The target was the copper chaperone PCu(A)C from an unclassified Marinobacterium, possibly a single domain of that protein.

Target sequence: MKRVLIASLLLSSMAQADIEISDQRVRLVPPGQKMTGAFMNIKNTGSDLKVVSAESSISEVVELHTHIKDGEVMRMRKIPAIELPANETTVLQPGSLHVMFINLKQNLTLGQDIDLKLNFSDGSSQQLSVPVKEVMKPGMQKMAGHNDGHSDMKHGEMKHN

Starting nanobody, numbered sequentially along the chain: QVQLQESGGGLVQAGESLRLSCAASGGTSRTFAMGWFRQAPGKEREFVASIEIVLDITYAMDFVKGRFTISRDNSKNTLYLQMNSLKPEDTAVYYCAALNLPRDSTRAGQYQYWGQGTQVTVSS

The two are predicted to dock like this:
């Protein structure tokens, strides 16, 4: 009786060795919302690479997005890839590069782990387990606020653009 | 499906303020962003400000920065535009719009739902 297992299965599931992912999180959204974003830091210690697609069991579609400056206006748009320059950390965060989940198949709960597979330009991939968290706007701070009747935008917002 | 109703427009003098409101109804589970656009006579509809509800990010054109403030009341499903230090060149019909795809909220062509508009007239 021979045991034929399985180093090949383990090899097919191994992460891209030059890619280190940290601070990964999926934004908690209210029940009924069908879209959310994922954010993370991607450190590349190897040669130039790209994220070319992503997939998750939690949504019908996963897209790669960025916000770019077009003249004096920041614009969000779908992009075909996220660039991962050699020896740099690429930051995915609100108002910048991010992963977008579209047509969520279920409501999200705080602390839930979401599967996310990142596919790279060299044909490798990395499988992540990403917790759902409350994701704060960049630069937002908790406020002991004063409301002067013109201040709806003062509560938890920074000037953007 | 989504229905939008603007209010709060009117005639004011230069330097005065107005607050526009946009009540949204009719199912918002697929709404990614809402925005304000304006159209002066003989001109194309132009972007003023928007908020990505899903990502909680706001945008505004430079010509209104510091004067106009976009905000949203989630409990009332209402979008606001606070307009301060109004100038005669701000005279236009102001439109509320809703965007149900995660696309560029600064472009009118991306939006699926529009209100009827509210007139703002600023005299000198």
């Amino acid at each position: 009786m021979k045991r034929v297992l399985i180093a090949s299965l383990l090899l097919s599931s191994m992460a891209q060795a030059d890619i280190e992912i940290s601070d990964q999180r999926v934004r908690l959204v209210p029940p009924g919302q069908k879209m959310t974003g994922a954010f993370m830091n991607i450190k590349n210690t190897g040669s130039d690479l790209k994220v070319v697609s992503a997939e998750s069991s939690i949504s019908e579609v996963v897209e790669l997005h960025t916000h770019i400056k077009d003249g004096e206006v920041m614009r969000m748009r779908k992009i075909p890839a996220i660039e991962l320059p050699a020896n740099e950390t690429t930051v995915l965060q609100p108002g910048s590069l991010h992963v977008m989940f579209i047509n969520l198949k279920q409501n999200l709960t705080l602390g839930q782990d979401i599967d996310l597979k990142l596919n790279f330009s060299d044909g490798s991939s990395q499988q992540l387990s990403v917790p759902v968290k409350e994701v704060m706007k960049p630069g937002m701070q908790k406020m002991a606020g004063h409301n002067d009747g013109h201040s709806d935008m003062k509560h938890g917002e920074m000037k953007h653009n | 499906q989504v229905q939008l109703q603007e209010s709060g427009g009117g005639l004011v003098q230069a330097g005065e303020s107005l607050r526009l409101s946009c009540a949204a109804s009719g199912g918002t589970s697929r709404t990614f962003a809402m925005g304000w656009f304006r159209q002066a006579p003989g001109k194309e509809r132009e972007f003023v400000a928007s908020i990505e509800i899903v990502l909680d990010i706001t945008y505004a054109m430079d010509f209104v920065k510091g004067r106009f403030t976009i905000s949203r009341d989630n409990s009332k499903n209402t979008l606001y535009l606070q307009m301060n230090s109004l100038k005669p060149e701000d005279t236009a019909v102001y439109y509320c719009a809703a965007l149900n795809l995660p696309r560029d909220s600064t472009r009118a062509g991306q939006y699926q739902y529009w209100g009827q508009g509210t007139q703002v007239t600023v005299s000198s």

All structures and changes in binding described here were predicted by computer, and none was measured experimentally.

With L99N and L101I in the binder's CDR3, predicted engagement with the target faded relative to the starting design, which remained the running best. Neither position held a steady target contact before or after substitution, so the effect was probably indirect. The binder shifted, gaining CDR1 contacts with target Gly32 and Lys34 but losing packing between its Val54, Asp56 and Pro102 and target Gln33, Lys137 and Met100, respectively.

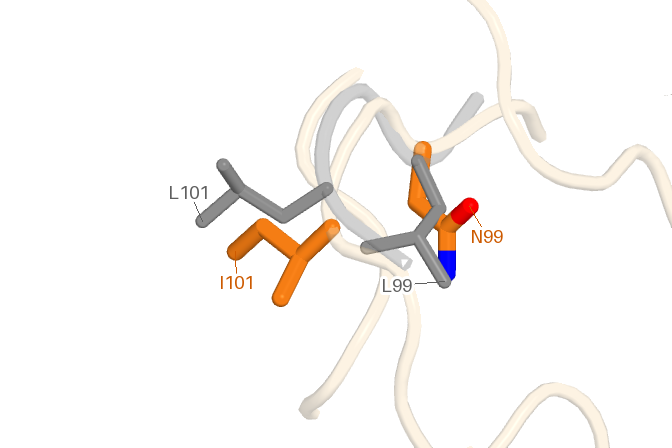
L99N and L101I are shown with old side chains in gray and new ones in orange; target residues, blue in other close-ups, are too distant to be drawn. Dashes in these pictures mark polar contacts in a single prediction; the text goes by what most predictions agree on, which may be fewer bonds.

The I57N/R103G variant was predicted to bind far less strongly than the running best and was not retained. Binder Ile57, in CDR2, had rested against target Pro94, while Arg103, in CDR3, had formed a salt bridge with target Glu63. The variant could not be placed reliably on the target. Losing either the nonpolar contact or the charge pair could have been responsible.

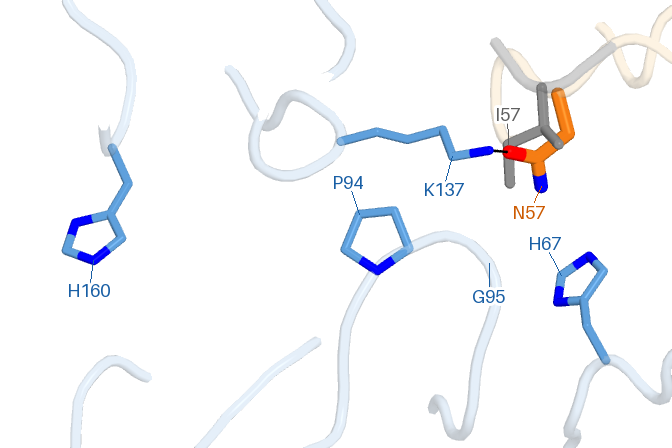
I57N is shown with target His67, Pro94, Gly95, Lys137 and His160.

In this binder, F32T and D56A sharply reduced predicted binding and were discarded. Phe32 of CDR1 had lain against target Met35, Met76 and Met100, and Asp56 of CDR2 had paired with target Lys137. No dependable complex emerged. Threonine is probably too small to cover the methionines, and alanine cannot form a salt bridge, but the two effects were not separated.

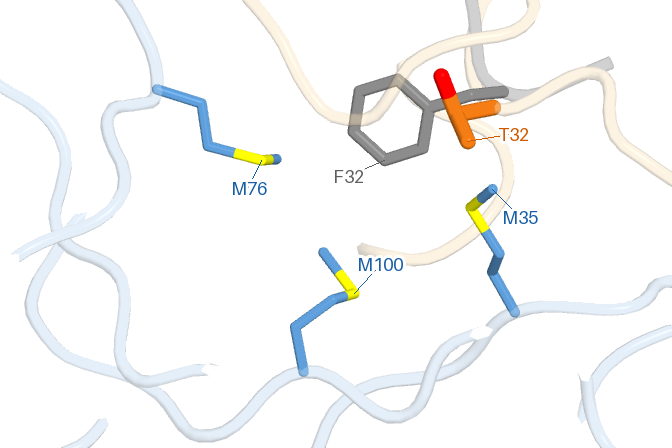
F32T is shown with target Met35, Met76 and Met100.

For the L55K variant, computed binding strength shrank greatly, leaving the running best unchanged. Leu55 of CDR2 had packed against target His98 and Met100, and with lysine the binding mode became uncertain. A positive charge was probably poorly tolerated in this largely nonpolar site, which also lay near target Arg27.

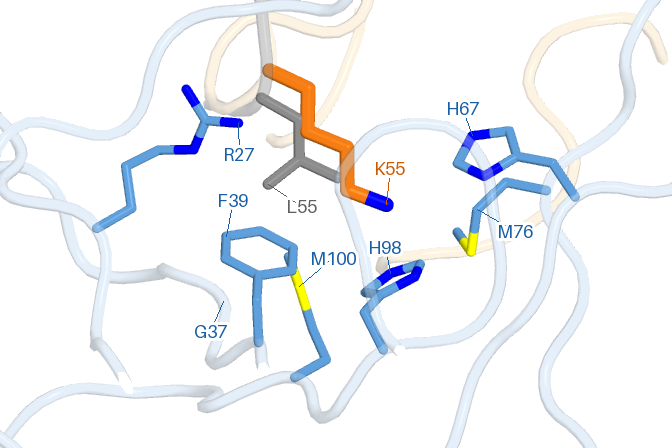
L55K is shown with target Arg27, Gly37, Phe39, His67, Met76, His98 and Met100.

The I57N/D104W variant's modelled engagement fell steeply, and it was set aside. Besides replacing the isoleucine that met target Pro94, it exchanged CDR3 Asp104, the salt-bridge partner of target Arg75, for a bulky neutral ring. No reliable placement was found. Both variants containing Asn57 had thus fared poorly, but each also removed a salt bridge, so the cost of asparagine itself remained unknown.

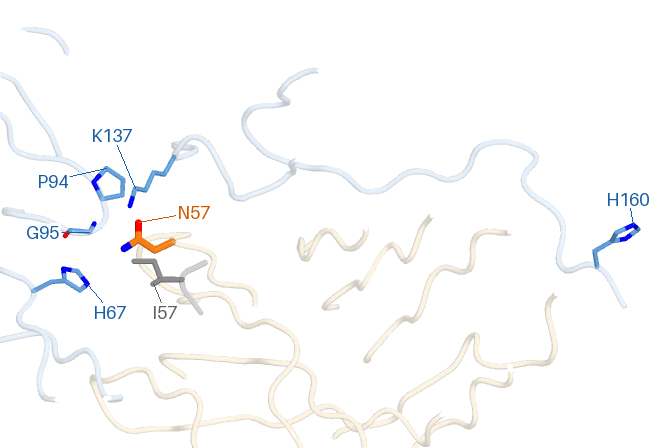
I57N is shown with target His67, Pro94, Gly95, Lys137 and His160.

The T31E/T106A variant appeared in the prediction to bind more strongly and became the running best. In CDR1, Glu31 kept the backbone hydrogen bond that threonine had made with target Gln33. In CDR3, Ala106 still touched target Val73 but gave up a hydrogen bond to Arg75. As the binder shifted, its Glu52 settled against target His67, and its Arg107 was no longer close to target Arg75. Relief of that like-charge repulsion may have helped, although neither substitution could be credited individually.

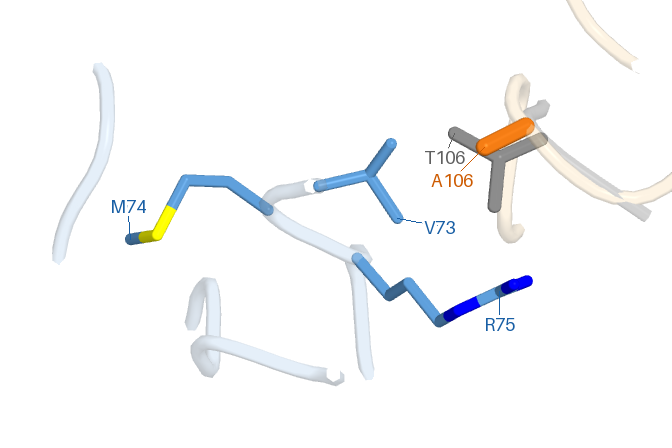
T106A is shown with target Val73, Met74 and Arg75.

I57L boosted predicted binding and was carried forward with T31E and T106A. Leucine contacted target Pro94 just as isoleucine had, and the binder's position changed. The contacts did not explain the gain, though moving the side-chain branch farther from the backbone may have allowed an easier fit.

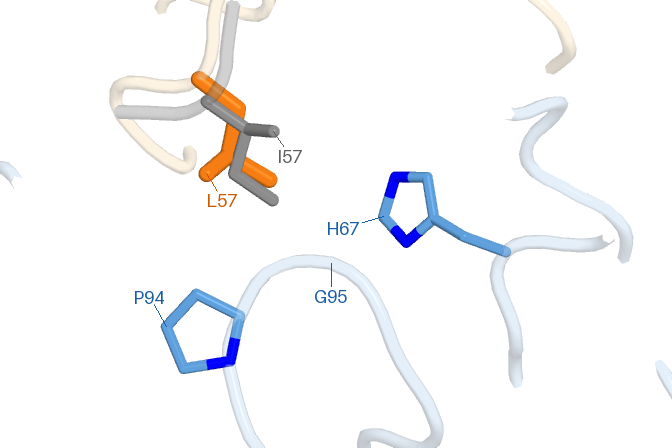
I57L is shown with target His67, Pro94 and Gly95.

For the R30Y variant, computed binding strength persisted at about the same level, and the running best kept Arg30. This CDR1 arginine had only grazed the target from Gly32 to Met35, whereas tyrosine lay against Gly32 and Lys34. Added packing at this edge of the interface apparently offered little net benefit.

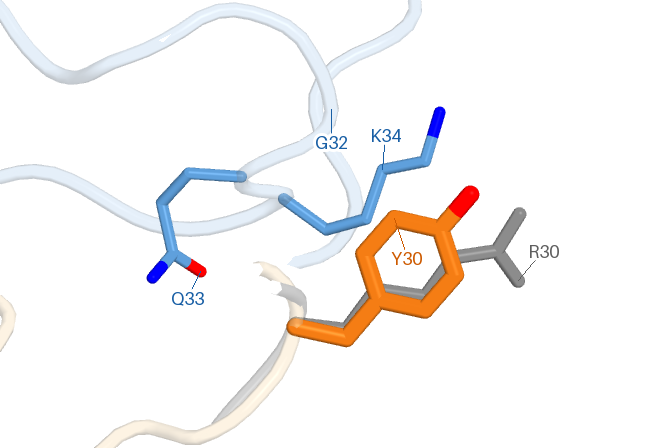
R30Y is shown with target Gly32, Gln33 and Lys34.

With L57T and P102V, predicted engagement dropped sharply, and neither substitution was kept. Binder Leu57 had contacted target Pro94, and Pro102 of CDR3 had nestled among target Met35, His65, Met100 and Ile102. The variant had no trustworthy bound arrangement. Threonine offers less nonpolar surface than leucine, and valine lacks the ring with which proline restrains a loop, so either change could have mattered.

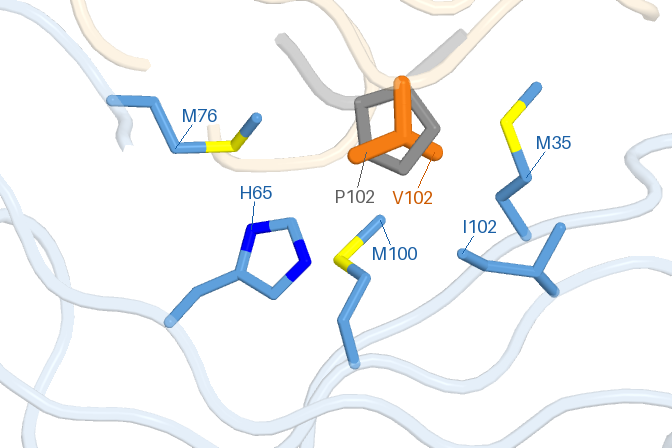
P102V is shown with target Met35, His65, Met76, Met100 and Ile102.

The E52R variant was expected to bind much less strongly than the running best and was rejected. Glu52 of CDR2 had both hydrogen-bonded to and packed against target His67. Arginine retained a hydrogen bond there and reached the target's Met74 backbone and Met76 side chain. However, the binder moved, breaking contacts from its Val54 to target Gln33, Leu55 to Met100 and Tyr59 to His67. The longer, oppositely charged side chain seemed to gain its contacts at the expense of its neighbors.

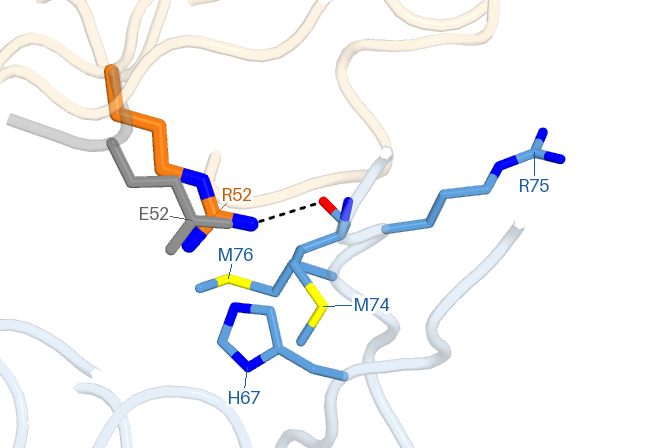
E52R is shown with target His67, Met74, Arg75 and Met76.

Together, E31L and L55E greatly reduced modelled binding and were not adopted. Binder Leu31 only brushed target Gln33, without the earlier backbone hydrogen bond. Glu55 left target His98 and Met100 to form a salt bridge with Arg27 and touch Pro138. In the shifted complex, binder Val54 lost its backbone hydrogen bond to target Arg27 and its packing on Met35. Considered alongside L55K, this suggested that position 55 disfavored either charge, although E31L may have contributed.

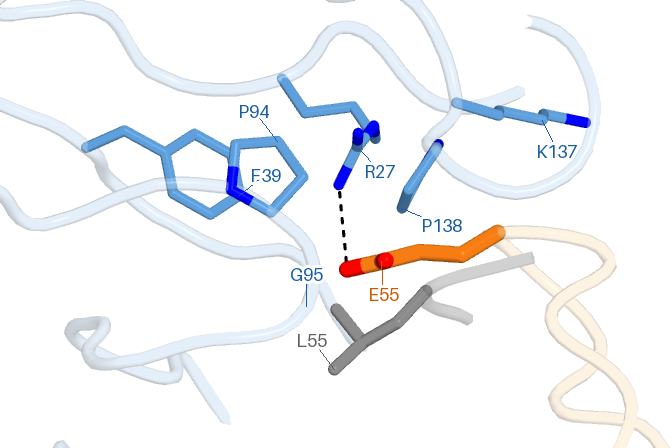
L55E is shown with the old binder overlaid on the new pose, beside target Arg27, Phe39, Pro94, Gly95, Lys137 and Pro138.

For the D104F variant, predicted binding strength shrank markedly, so Asp104 was retained. Phenylalanine preserved a backbone-to-backbone hydrogen bond with target Met76 but traded the salt bridge and packing with Arg75 for contact with Met74. The binder repositioned, separating its Leu55 from target Met100 and its Pro102 from target His65. New nonpolar contacts apparently could not compensate for the lost charge pair.

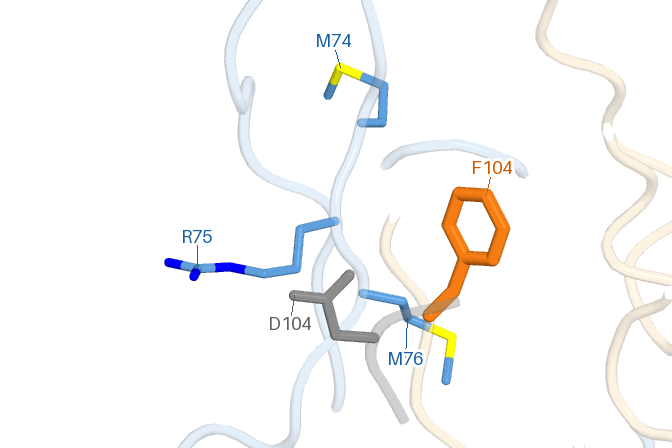
D104F is shown with target Met74, Arg75 and Met76.

With L57I and A106T, which restored two starting residues, computed engagement faded, and the running best stood. Binder Ile57 met target Gly95 instead of Pro94, while Thr106, like the alanine it replaced, made only glancing contact with target Val73 and Arg75. Framework Phe47 lost its contact with target Val73. The result agreed with the earlier preference for Leu57 but did not isolate the effect of position 106.

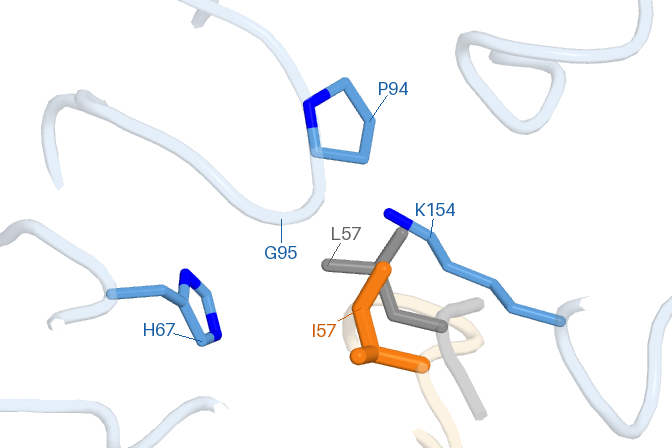
L57I is shown with target His67, Pro94, Gly95 and Lys154.

The D104K variant was predicted to bind far more weakly than the running best and was dropped. It put a positive charge where binder Asp104 had paired with target Arg75, and no credible complex was obtained. Repulsion was plausible, but the poor results with neutral phenylalanine and, in a double substitution, tryptophan pointed to loss of the acidic group as the shared problem.

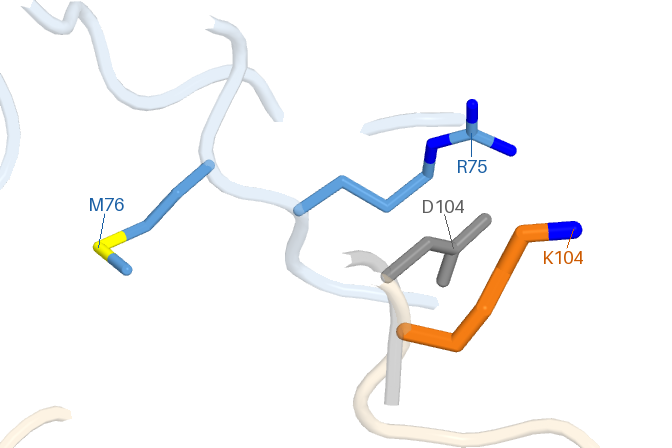
D104K is shown with target Arg75 and Met76.

In combination, L55F and Y59M in CDR2 boosted predicted binding, and this variant became the running best. Phe55 kept leucine's contacts with target His98 and Met100 and extended to Arg27, Thr36, Gly37, Phe39 and Met76. Met59 gave up tyrosine's hydrogen bond to target His67 but lay against Val73 as well as Met74. Binder Leu57 gained contact with target His67 and Met74, and Phe32 with Met100. Fuller filling of the site by an uncharged ring was a plausible explanation, although neither substitution was tested alone.

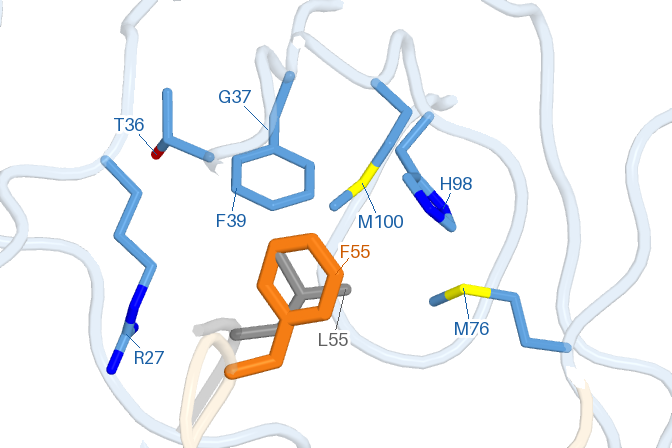
L55F is shown with target Arg27, Thr36, Gly37, Phe39, Met76, His98 and Met100.

For the S29V variant, modelled binding strength fell substantially, and serine was kept. Ser29 of CDR1 had made a backbone hydrogen bond with target Gln33, whereas valine had no persistent target contact. Binder Phe32 also lost its packing against target Met35, Met76 and Met100. The branched side chain may have altered the shape of CDR1, which would explain why a small substitution affected a residue farther along the loop.

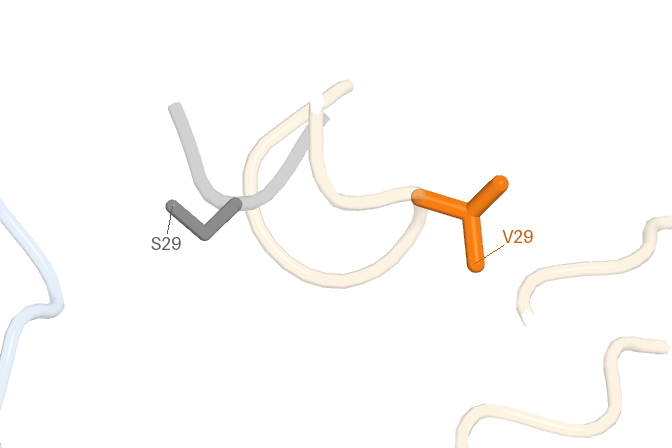
S29V is shown with the old binder overlaid on the new pose, with no target residue near enough to be drawn.

The P102F/R107H variant's predicted engagement declined steeply, and it was not pursued. Binder Arg107 had made only slight contact with target Arg75, whereas Pro102 had fitted among target Met35, His65, Met100 and Ile102. The variant's placement was unresolved. Replacing the compact proline with a large aromatic group seemed the likelier cause, though an effect of His107 could not be excluded.

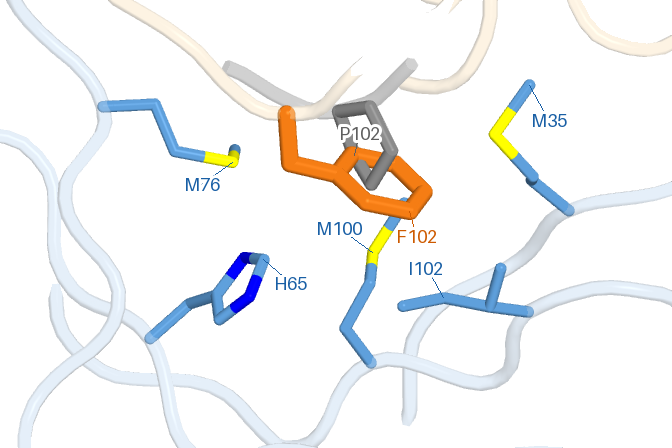
P102F is shown with target Met35, His65, Met76, Met100 and Ile102.

The P102N variant was computed to bind much less strongly than the running best and was also rejected. Asparagine maintained none of proline's contacts, and binder Phe32 came away from the target methionines. The binder shifted, bringing its Phe47 and Ser50 to target Glu72. This single substitution isolated the importance of Pro102. Since variants carrying the nonpolar valine or phenylalanine had also fared poorly, proline's shape and rigidity probably mattered as well as its nonpolar surface.

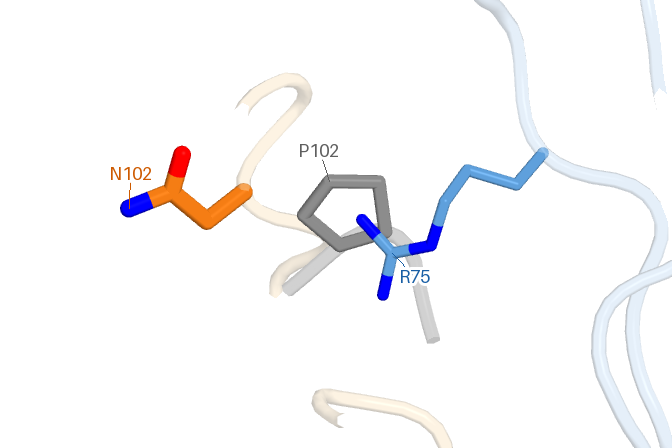
P102N is shown with the old binder overlaid on the new pose, beside target Arg75.

The best design overall carried T31E, L55F, I57L, Y59M and T106A. It was predicted to bind far more strongly than the starting nanobody, and its interface was modelled with confidence.

Final sequence: QVQLQESGGGLVQAGESLRLSCAASGGTSREFAMGWFRQAPGKEREFVASIEIVFDLTMAMDFVKGRFTISRDNSKNTLYLQMNSLKPEDTAVYYCAALNLPRDSARAGQYQYWGQGTQVTVSS

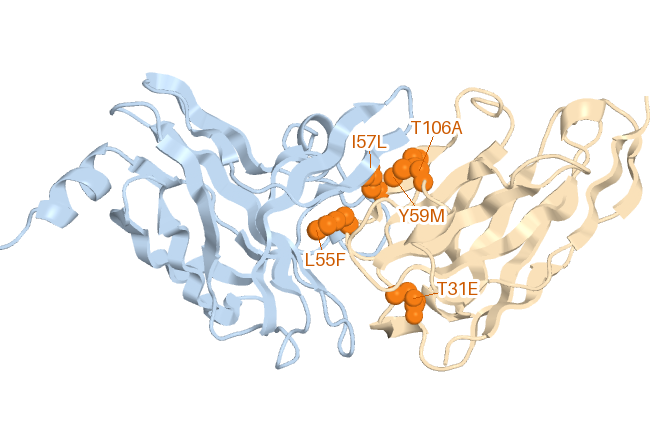
The whole final complex is shown with the target in pale blue, the binder in pale orange and side chains that differ from the start as orange spheres.

For this target, the predictions favored nonpolar coverage of the methionine-rich surface formed by Met35, Met76 and Met100. Binder Phe32 and the compact, rigid Pro102 supplied part of it, and an uncharged hydrophobic residue at position 55, phenylalanine in the best design, filled the site beside target Phe39 and His98. Leucine was preferred to isoleucine at binder position 57, and together with Met59 it covered the target's His67, Val73 and Met74 region.

Among the polar contacts, the clearest predicted preferences were for binder Asp104 opposite target Arg75 and Glu52 against target His67. The best design also kept salt bridges from its Asp56, Lys65 and Arg103 to target Lys137, Glu72 and Glu63, respectively, though none was tested in isolation. Binder Ser29 and Glu31 held target Gln33 through backbone hydrogen bonds, while position 30 accepted either arginine or tyrosine. The predictions argued against a charge at binder position 55, arginine at 52, valine at 29, and replacement of Pro102 or Asp104. New local contacts were generally unhelpful when they came at the cost of the existing packing on the target's methionines.